Fitting a minibinder to an acyl carrier protein

How does a protein grip a surface where greasy side chains lie beside acidic ones? Covering the greasy parts is generally favorable, but a carboxylate pulled away from water needs a polar partner in return. That is the problem posed by this largely helical site on an acyl carrier protein from an unclassified Streptomyces.

The target sequence is: MWDERFEYVLRGSLPYPDVDVEFRTDTDLRDLGLDSLGVVDLLAELEKIYRVNCMDLVLDAENLTRVGDLWQVVRRSREKQRDAAA

The starting design, a minibinder of 65 residues, is: SNYRFRARLYALYNARQPEVRRDPEVAREAFERLERELVEEGIPPELAREAVREARRVFREAVAQ

This is the structural model for those sequences.
Amino acid sequence: MWDERFEYVLRGSLPYPDVDVEFRTDTDLRDLGLDSLGVVDLLAELEKIYRVNCMDLVLDAENLTRVGDLWQVVRRSREKQRDAAA
Amino acid sequence: SNYRFRARLYALYNARQPEVRRDPEVAREAFERLERELVEEGIPPELAREAVREARRVFREAVAQ
């Protein structure tokens, strides 16, 4: 499950933010108004906030269409970074 | 600057989108849009063109895999 930081960044990235929007794992990013540039900018912001590199996991993802997909990229990037340091 | 990184990430993201992969015209329009956005952000046009040329190469390689 994601935390408040993830939702804060996501809300700030929407073209027409609604503070009452509930984010679910299956919420479609396009239904939130994000196009491909918007998703890329969101990923770049998440990389800054979580201090991760998501580039390799973007290559491996089948698609990044839902909120849960973004969270899994962030989570796995953090795990990969921790494992590489070990 | 960060714009070259964003351009490469944009290419990789679009390489995973079926509608972009299957239609060269959709891909062309996506990278033309990227170039316009970089110039609007203040990147000199020749540097934006260079970054987009690299992004198109990254896209083609990713689609081929």

Every effect described here rests on how a predicted structure's interface is rated, so structures and outcomes alike are computed rather than measured. Each step makes one mutation in the running best, and only a predicted improvement is carried forward.

Q: What happens with Y10->Q, which puts an amide in place of a ring on the binder's first helix?

A: The mutant is expected to be a weaker binder, so the starting design stays. Y10 lies against the target's S36, L37 and V40. With glutamine, the binder cannot be placed reliably, leaving no new contacts to explain the drop.

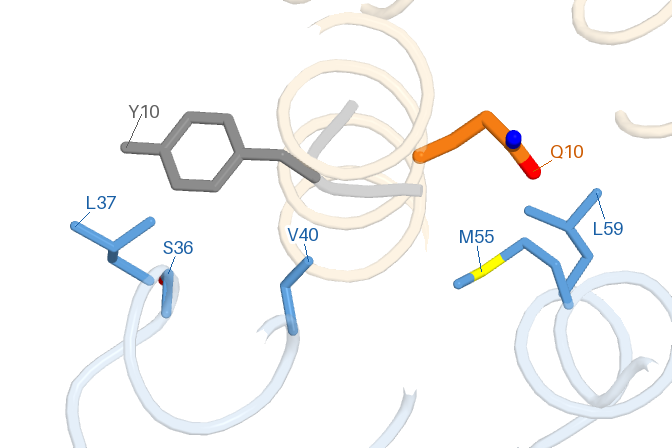
Y10->Q is shown with the old side chain in gray, the new one in orange, and target residues including S36, L37 and V40 in blue. These views use one predicted model apiece and draw its polar contacts as dashes; the text goes by what most predictions agree on, which may be fewer bonds.

Q: One turn along that helix, what does Y13->F do?

A: Predicted binding is about the same, and tyrosine stays. Both rings touch the target's S36, V39, V40 and L64, but phenylalanine lacks the hydroxyl that hydrogen bonds to the L64 backbone. The ring therefore seems to matter more than that bond.

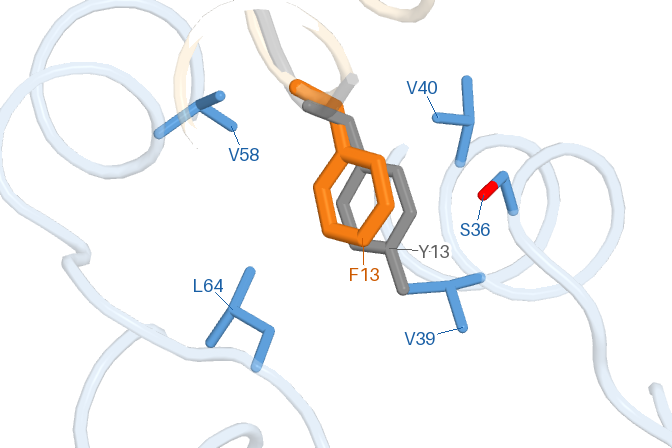
Y13->F is shown with target residues S36, V39, V40 and L64.

Q: How does L9->P, also on the first helix, fare?

A: Weaker binding is expected. Leucine nestles against the target's hydrophobic V40, M55 and V58, whereas the proline variant has no dependable placement. Proline lacks a backbone NH, so it may disturb the helix as well as remove packing.

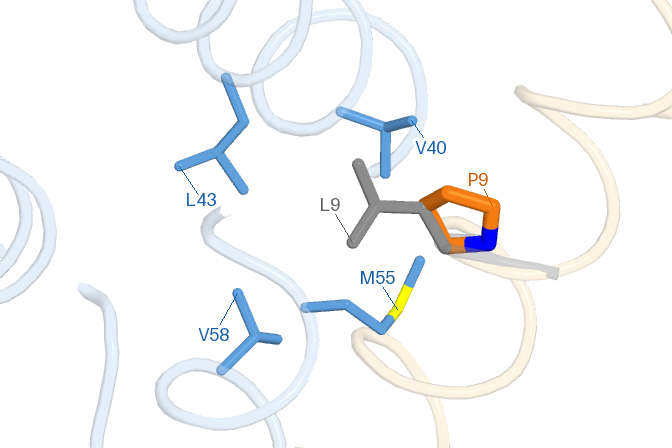
L9->P appears beside target residues V40, L43, M55 and V58.

Q: On the binder's third helix, what comes of shortening an acid with E37->D?

A: Expected binding hardly moves, and the mutation is dropped. Either acid rests against the target's L37, so the shorter reach appears to cost and gain little.

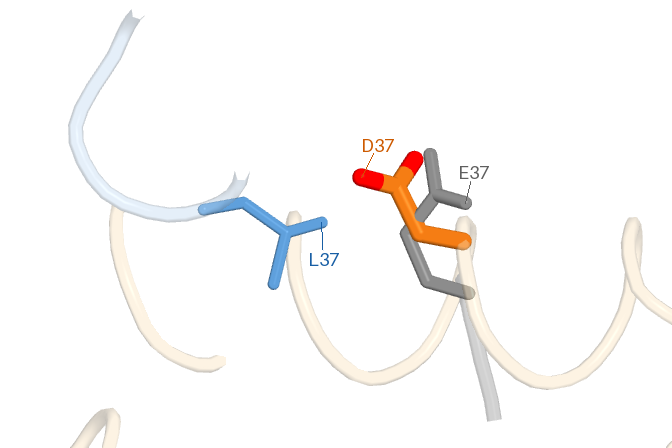
The binder's E37->D is drawn next to the target's L37.

Q: What about F5->R, which trades a ring for a positive charge early in the first helix?

A: This design is expected to be a stronger binder and becomes the running best. Phenylalanine simply leans on the target's E47 and M55. Arginine keeps the M55 contact, forms a salt bridge with E47 and hydrogen bonds to target N53, which probably suits this partly polar patch better. Elsewhere, binder R8 gains contact with M55, while binder L9 loses target V58.

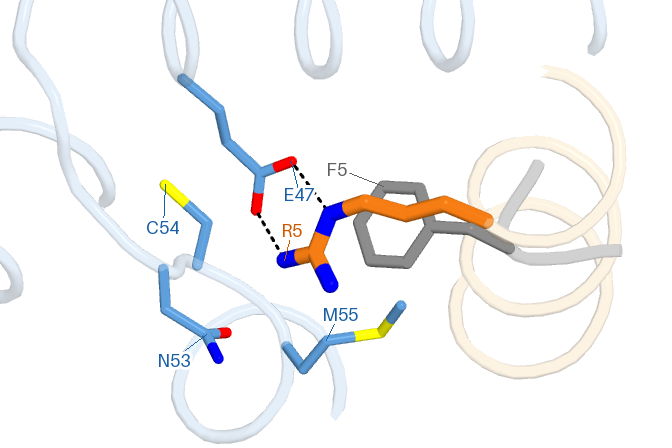
F5->R is shown with target residues E47, N53 and M55.

Q: What follows from R5->T, which puts a small polar residue there?

A: The prediction is a weaker binder, so R5 stays. Threonine only grazes the target's E47 and M55, and the salt bridge and the bond to target N53 vanish. A hydrogen bond gained between binder R16 and the backbone of target A61 apparently cannot compensate.

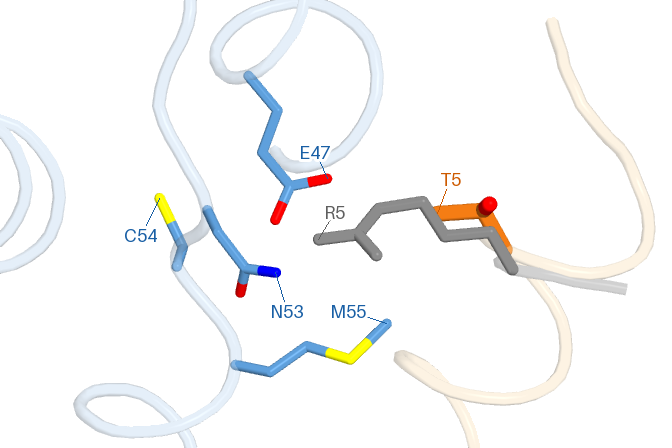
R5->T appears with target residues E47, N53 and M55.

Q: How does the design respond to an acid, through Y13->E?

A: It is expected to be a much weaker binder. Tyrosine covers the target's S36, V39, V40 and L64, while the mutant yields no trustworthy arrangement. A carboxylate is plausibly a poor match for that mostly nonpolar surface.

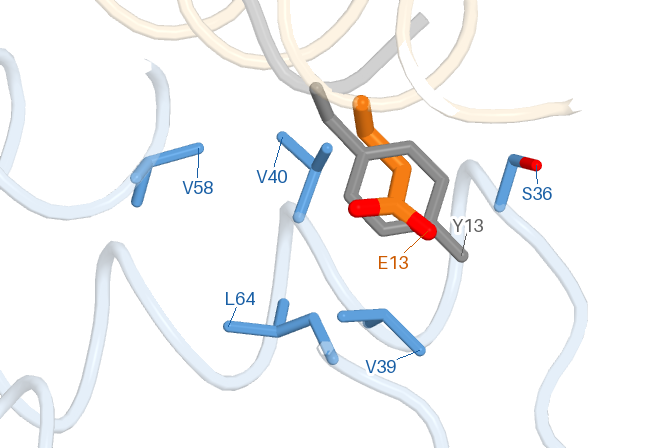
Y13->E is drawn among target residues S36, V39, V40 and L64.

Q: Next door, what is the effect of N14->A?

A: Predicted binding falls sharply. N14 only brushes the target's S36, yet the alanine variant cannot be positioned with any certainty. So slight a contact does not explain the loss.

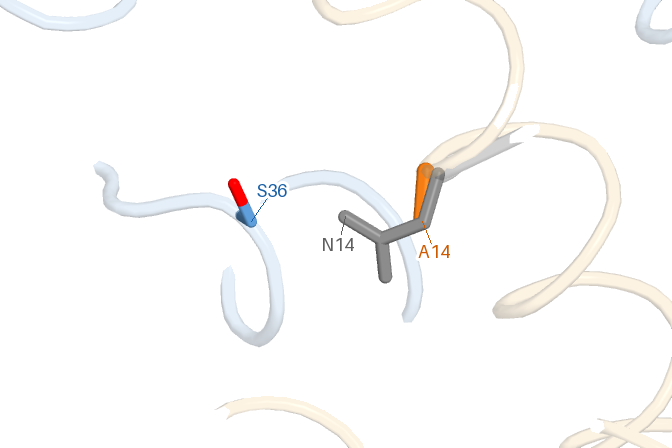
N14->A is shown beside the target's S36.

Q: Back on the third helix, what does E37->H bring?

A: A stronger binder is expected, and H37 joins R5 in the running best. Histidine still touches the target's L37 and adds a hydrogen bond to its D41. Replacing an acid with a hydrogen bond donor near that carboxylate likely helps, even though binder R33 loses its salt bridge to target D35 and its contact with L37.

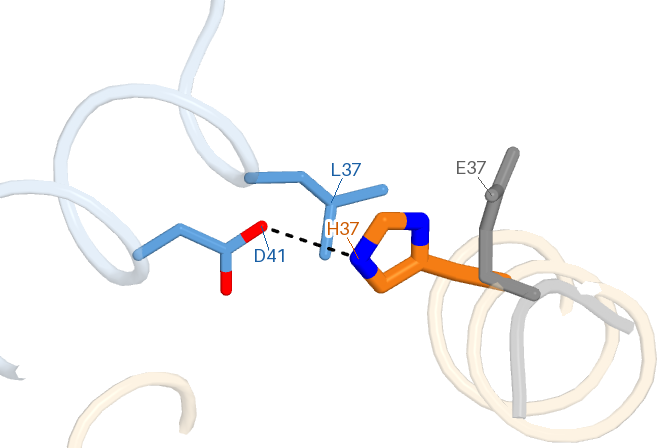
The binder's E37->H appears with the target's L37 and D41.

Q: With H37 in place, how does Y13->E turn out?

A: Again the design is expected to bind far more weakly. The ring here sits on the target's S36, V40 and L64, while glutamate merely skims S36 and L64. Binder Q17 gains a hydrogen bond to S36, and binder L9 trades target A44 for V58, but neither shift seems to replace the ring.

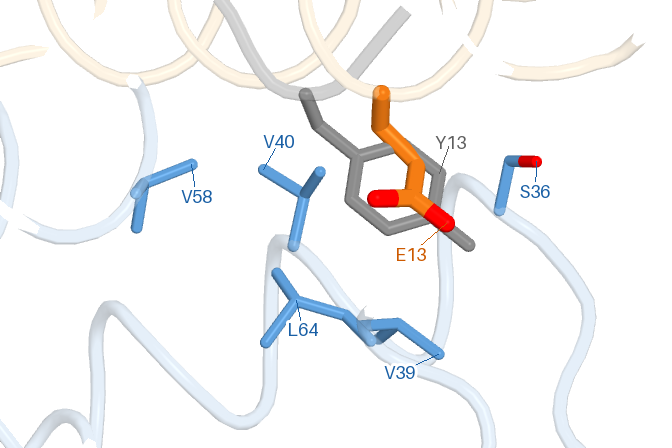
Y13->E is shown against target residues S36, V39, V40 and L64.

Q: What happens when R6->K exchanges one positive side chain for another on the first helix?

A: Binding is predicted to be essentially unchanged, so R6 remains. Lysine preserves the salt bridge to the target's D41 and the contact with its A44, and adds packing against its V40 and D41. The shared charge may be what counts.

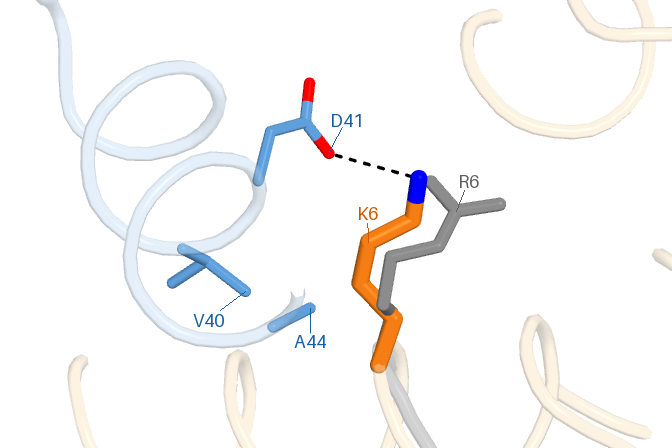
R6->K is drawn with target residues V40, D41 and A44.

Q: How does a branched hydrophobic residue do in Y10->I?

A: The result is expected to be a much weaker binder. Isoleucine retains the target's L37 and V40 but loses S36. Binder R5 also leaves target M55, and binder R6 and L9 leave target A44, although binder Y13 gains a hydrogen bond to the target's L64 backbone. Branching close to the backbone may unsettle how the helix sits.

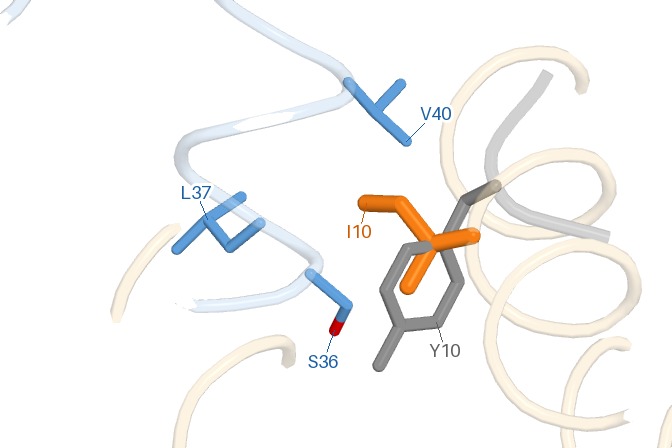
Y10->I appears beside target residues S36, L37 and V40.

Q: Farther along the first helix, what does R16->Y do?

A: Expected binding weakens. Both side chains touch the target's L59, but only arginine hydrogen bonds to the backbone of its L59 and A61. Arginine's long reach and multiple donors probably suit those backbone carbonyls.

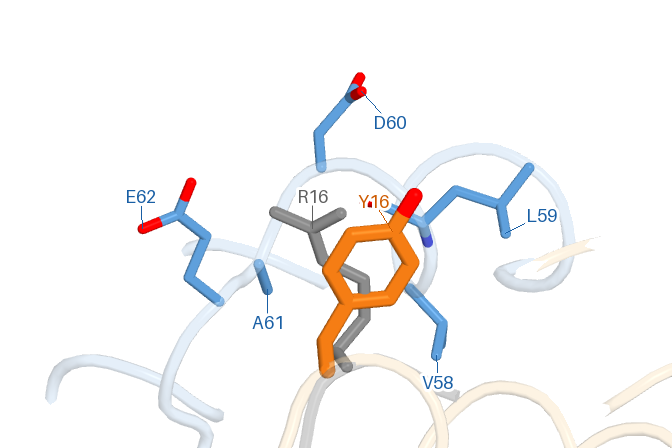
R16->Y is shown with target residues V58 through E62.

Q: What does L9->P do in the current running best?

A: A far weaker binder is predicted. Leucine touches the target's A44 and M55, and proline keeps only M55. Binder R5 and L12 lose M55, and binder Y13 loses target V40. Despite new contacts from binder R6 to target V40 and D41, and from Y13 to the target's L64 backbone, the scattered losses suggest a disturbed helix.

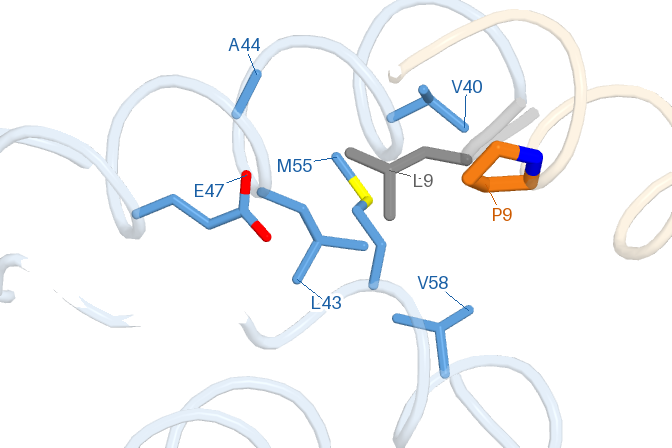
L9->P is drawn among target residues V40, A44, M55 and V58.

Q: And L9->H, which puts a polar ring at that position?

A: This too is expected to bind much more weakly. Histidine holds on to the target's M55 but loses A44, with no changes elsewhere. That points to leucine's own shape and greasiness as important.

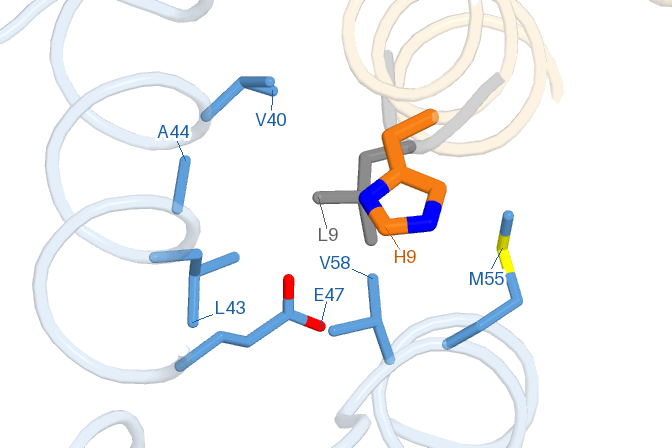
L9->H appears with target residues V40, A44, M55 and V58.

Q: What comes of a positive charge introduced by Y13->R?

A: Predicted binding drops steeply. Of the target's S36, V40 and L64, arginine reaches only L64. Binder R6 picks up V40, while binder L9 loses target A44. With either charge faring badly and phenylalanine tolerated, this patch appears to prefer an aromatic ring.

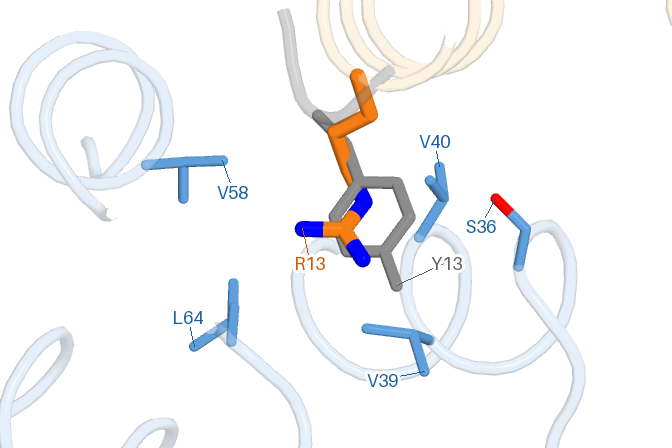
Y13->R is shown with target residues S36, V39, V40 and L64.

Q: How does a flexible amide fare in L9->Q?

A: The mutant is expected to be a far weaker binder. Glutamine keeps the target's M55 and gains a hydrogen bond to its E47, but gives up A44. The new bond seemingly does not repay the cost of putting a polar group in a greasy spot.

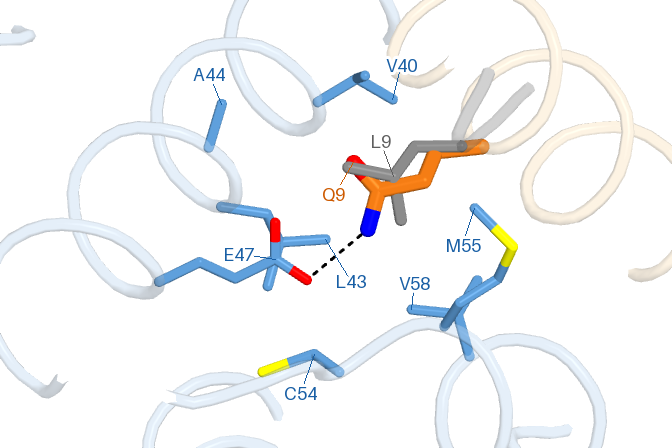
L9->Q is drawn beside target residues A44, E47 and M55.

Q: What happens with Y10->Q now that the binder carries R5 and H37?

A: This time a stronger binder is expected, and Q10 is kept. Tyrosine touches the target's S36, L37 and V40, and glutamine only V40. However, binder R6 gains a hydrogen bond to the target's L37 backbone and shifts its packing from target A44 to V40. Glutamine may let R6 settle differently in this background, though the contacts do not establish why the same mutation hurts the starting design.

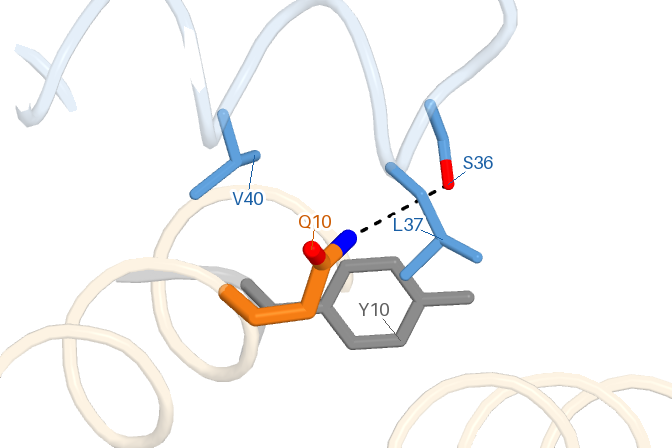
Y10->Q appears with target residues S36, L37 and V40.

The best design overall carries F5->R, Y10->Q and E37->H. It has a confidently predicted interface and is expected to be a much stronger binder than the start.

Its sequence is: SNYRRRARLQALYNARQPEVRRDPEVAREAFERLERHLVEEGIPPELAREAVREARRVFREAVAQ

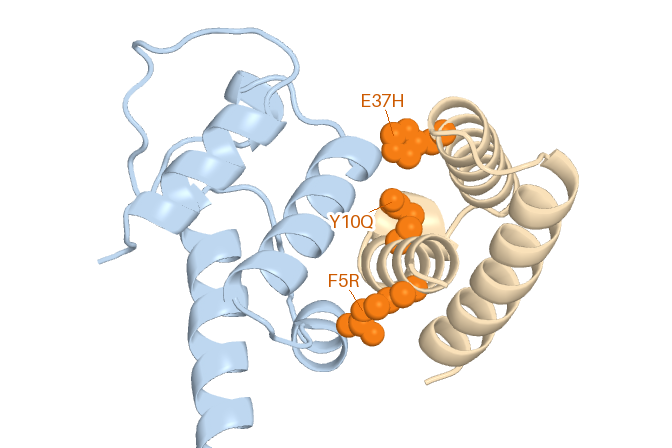
The whole final complex shows the target in pale blue and the binder in pale orange, with side chains that differ from the start as orange spheres.

For this target, the predictions favor a binder whose first helix presents a hydrophobic center. In the final model, L9 meets the target's V40, L43, A44, M55 and V58, L12 adds contact with M55, and Y13 covers the target's S36, V39, V40 and L64. Leucine is preferred at position 9, and tyrosine or phenylalanine at 13.

Around that center, the predictions favor hydrogen bond donors on the binder: arginine at 5 for the target's E47 and N53, arginine or lysine at 6 and histidine at 37 for its D41, and arginine at 16 for its L59 and A61 backbone. Glutamine at binder position 10 is favored only in the design that already has R5 and H37. On the binder, they disfavor proline or polar residues at 9, charges at 13, threonine at 5, isoleucine at 10, tyrosine at 16 and, for reasons the contacts leave unclear, alanine at 14.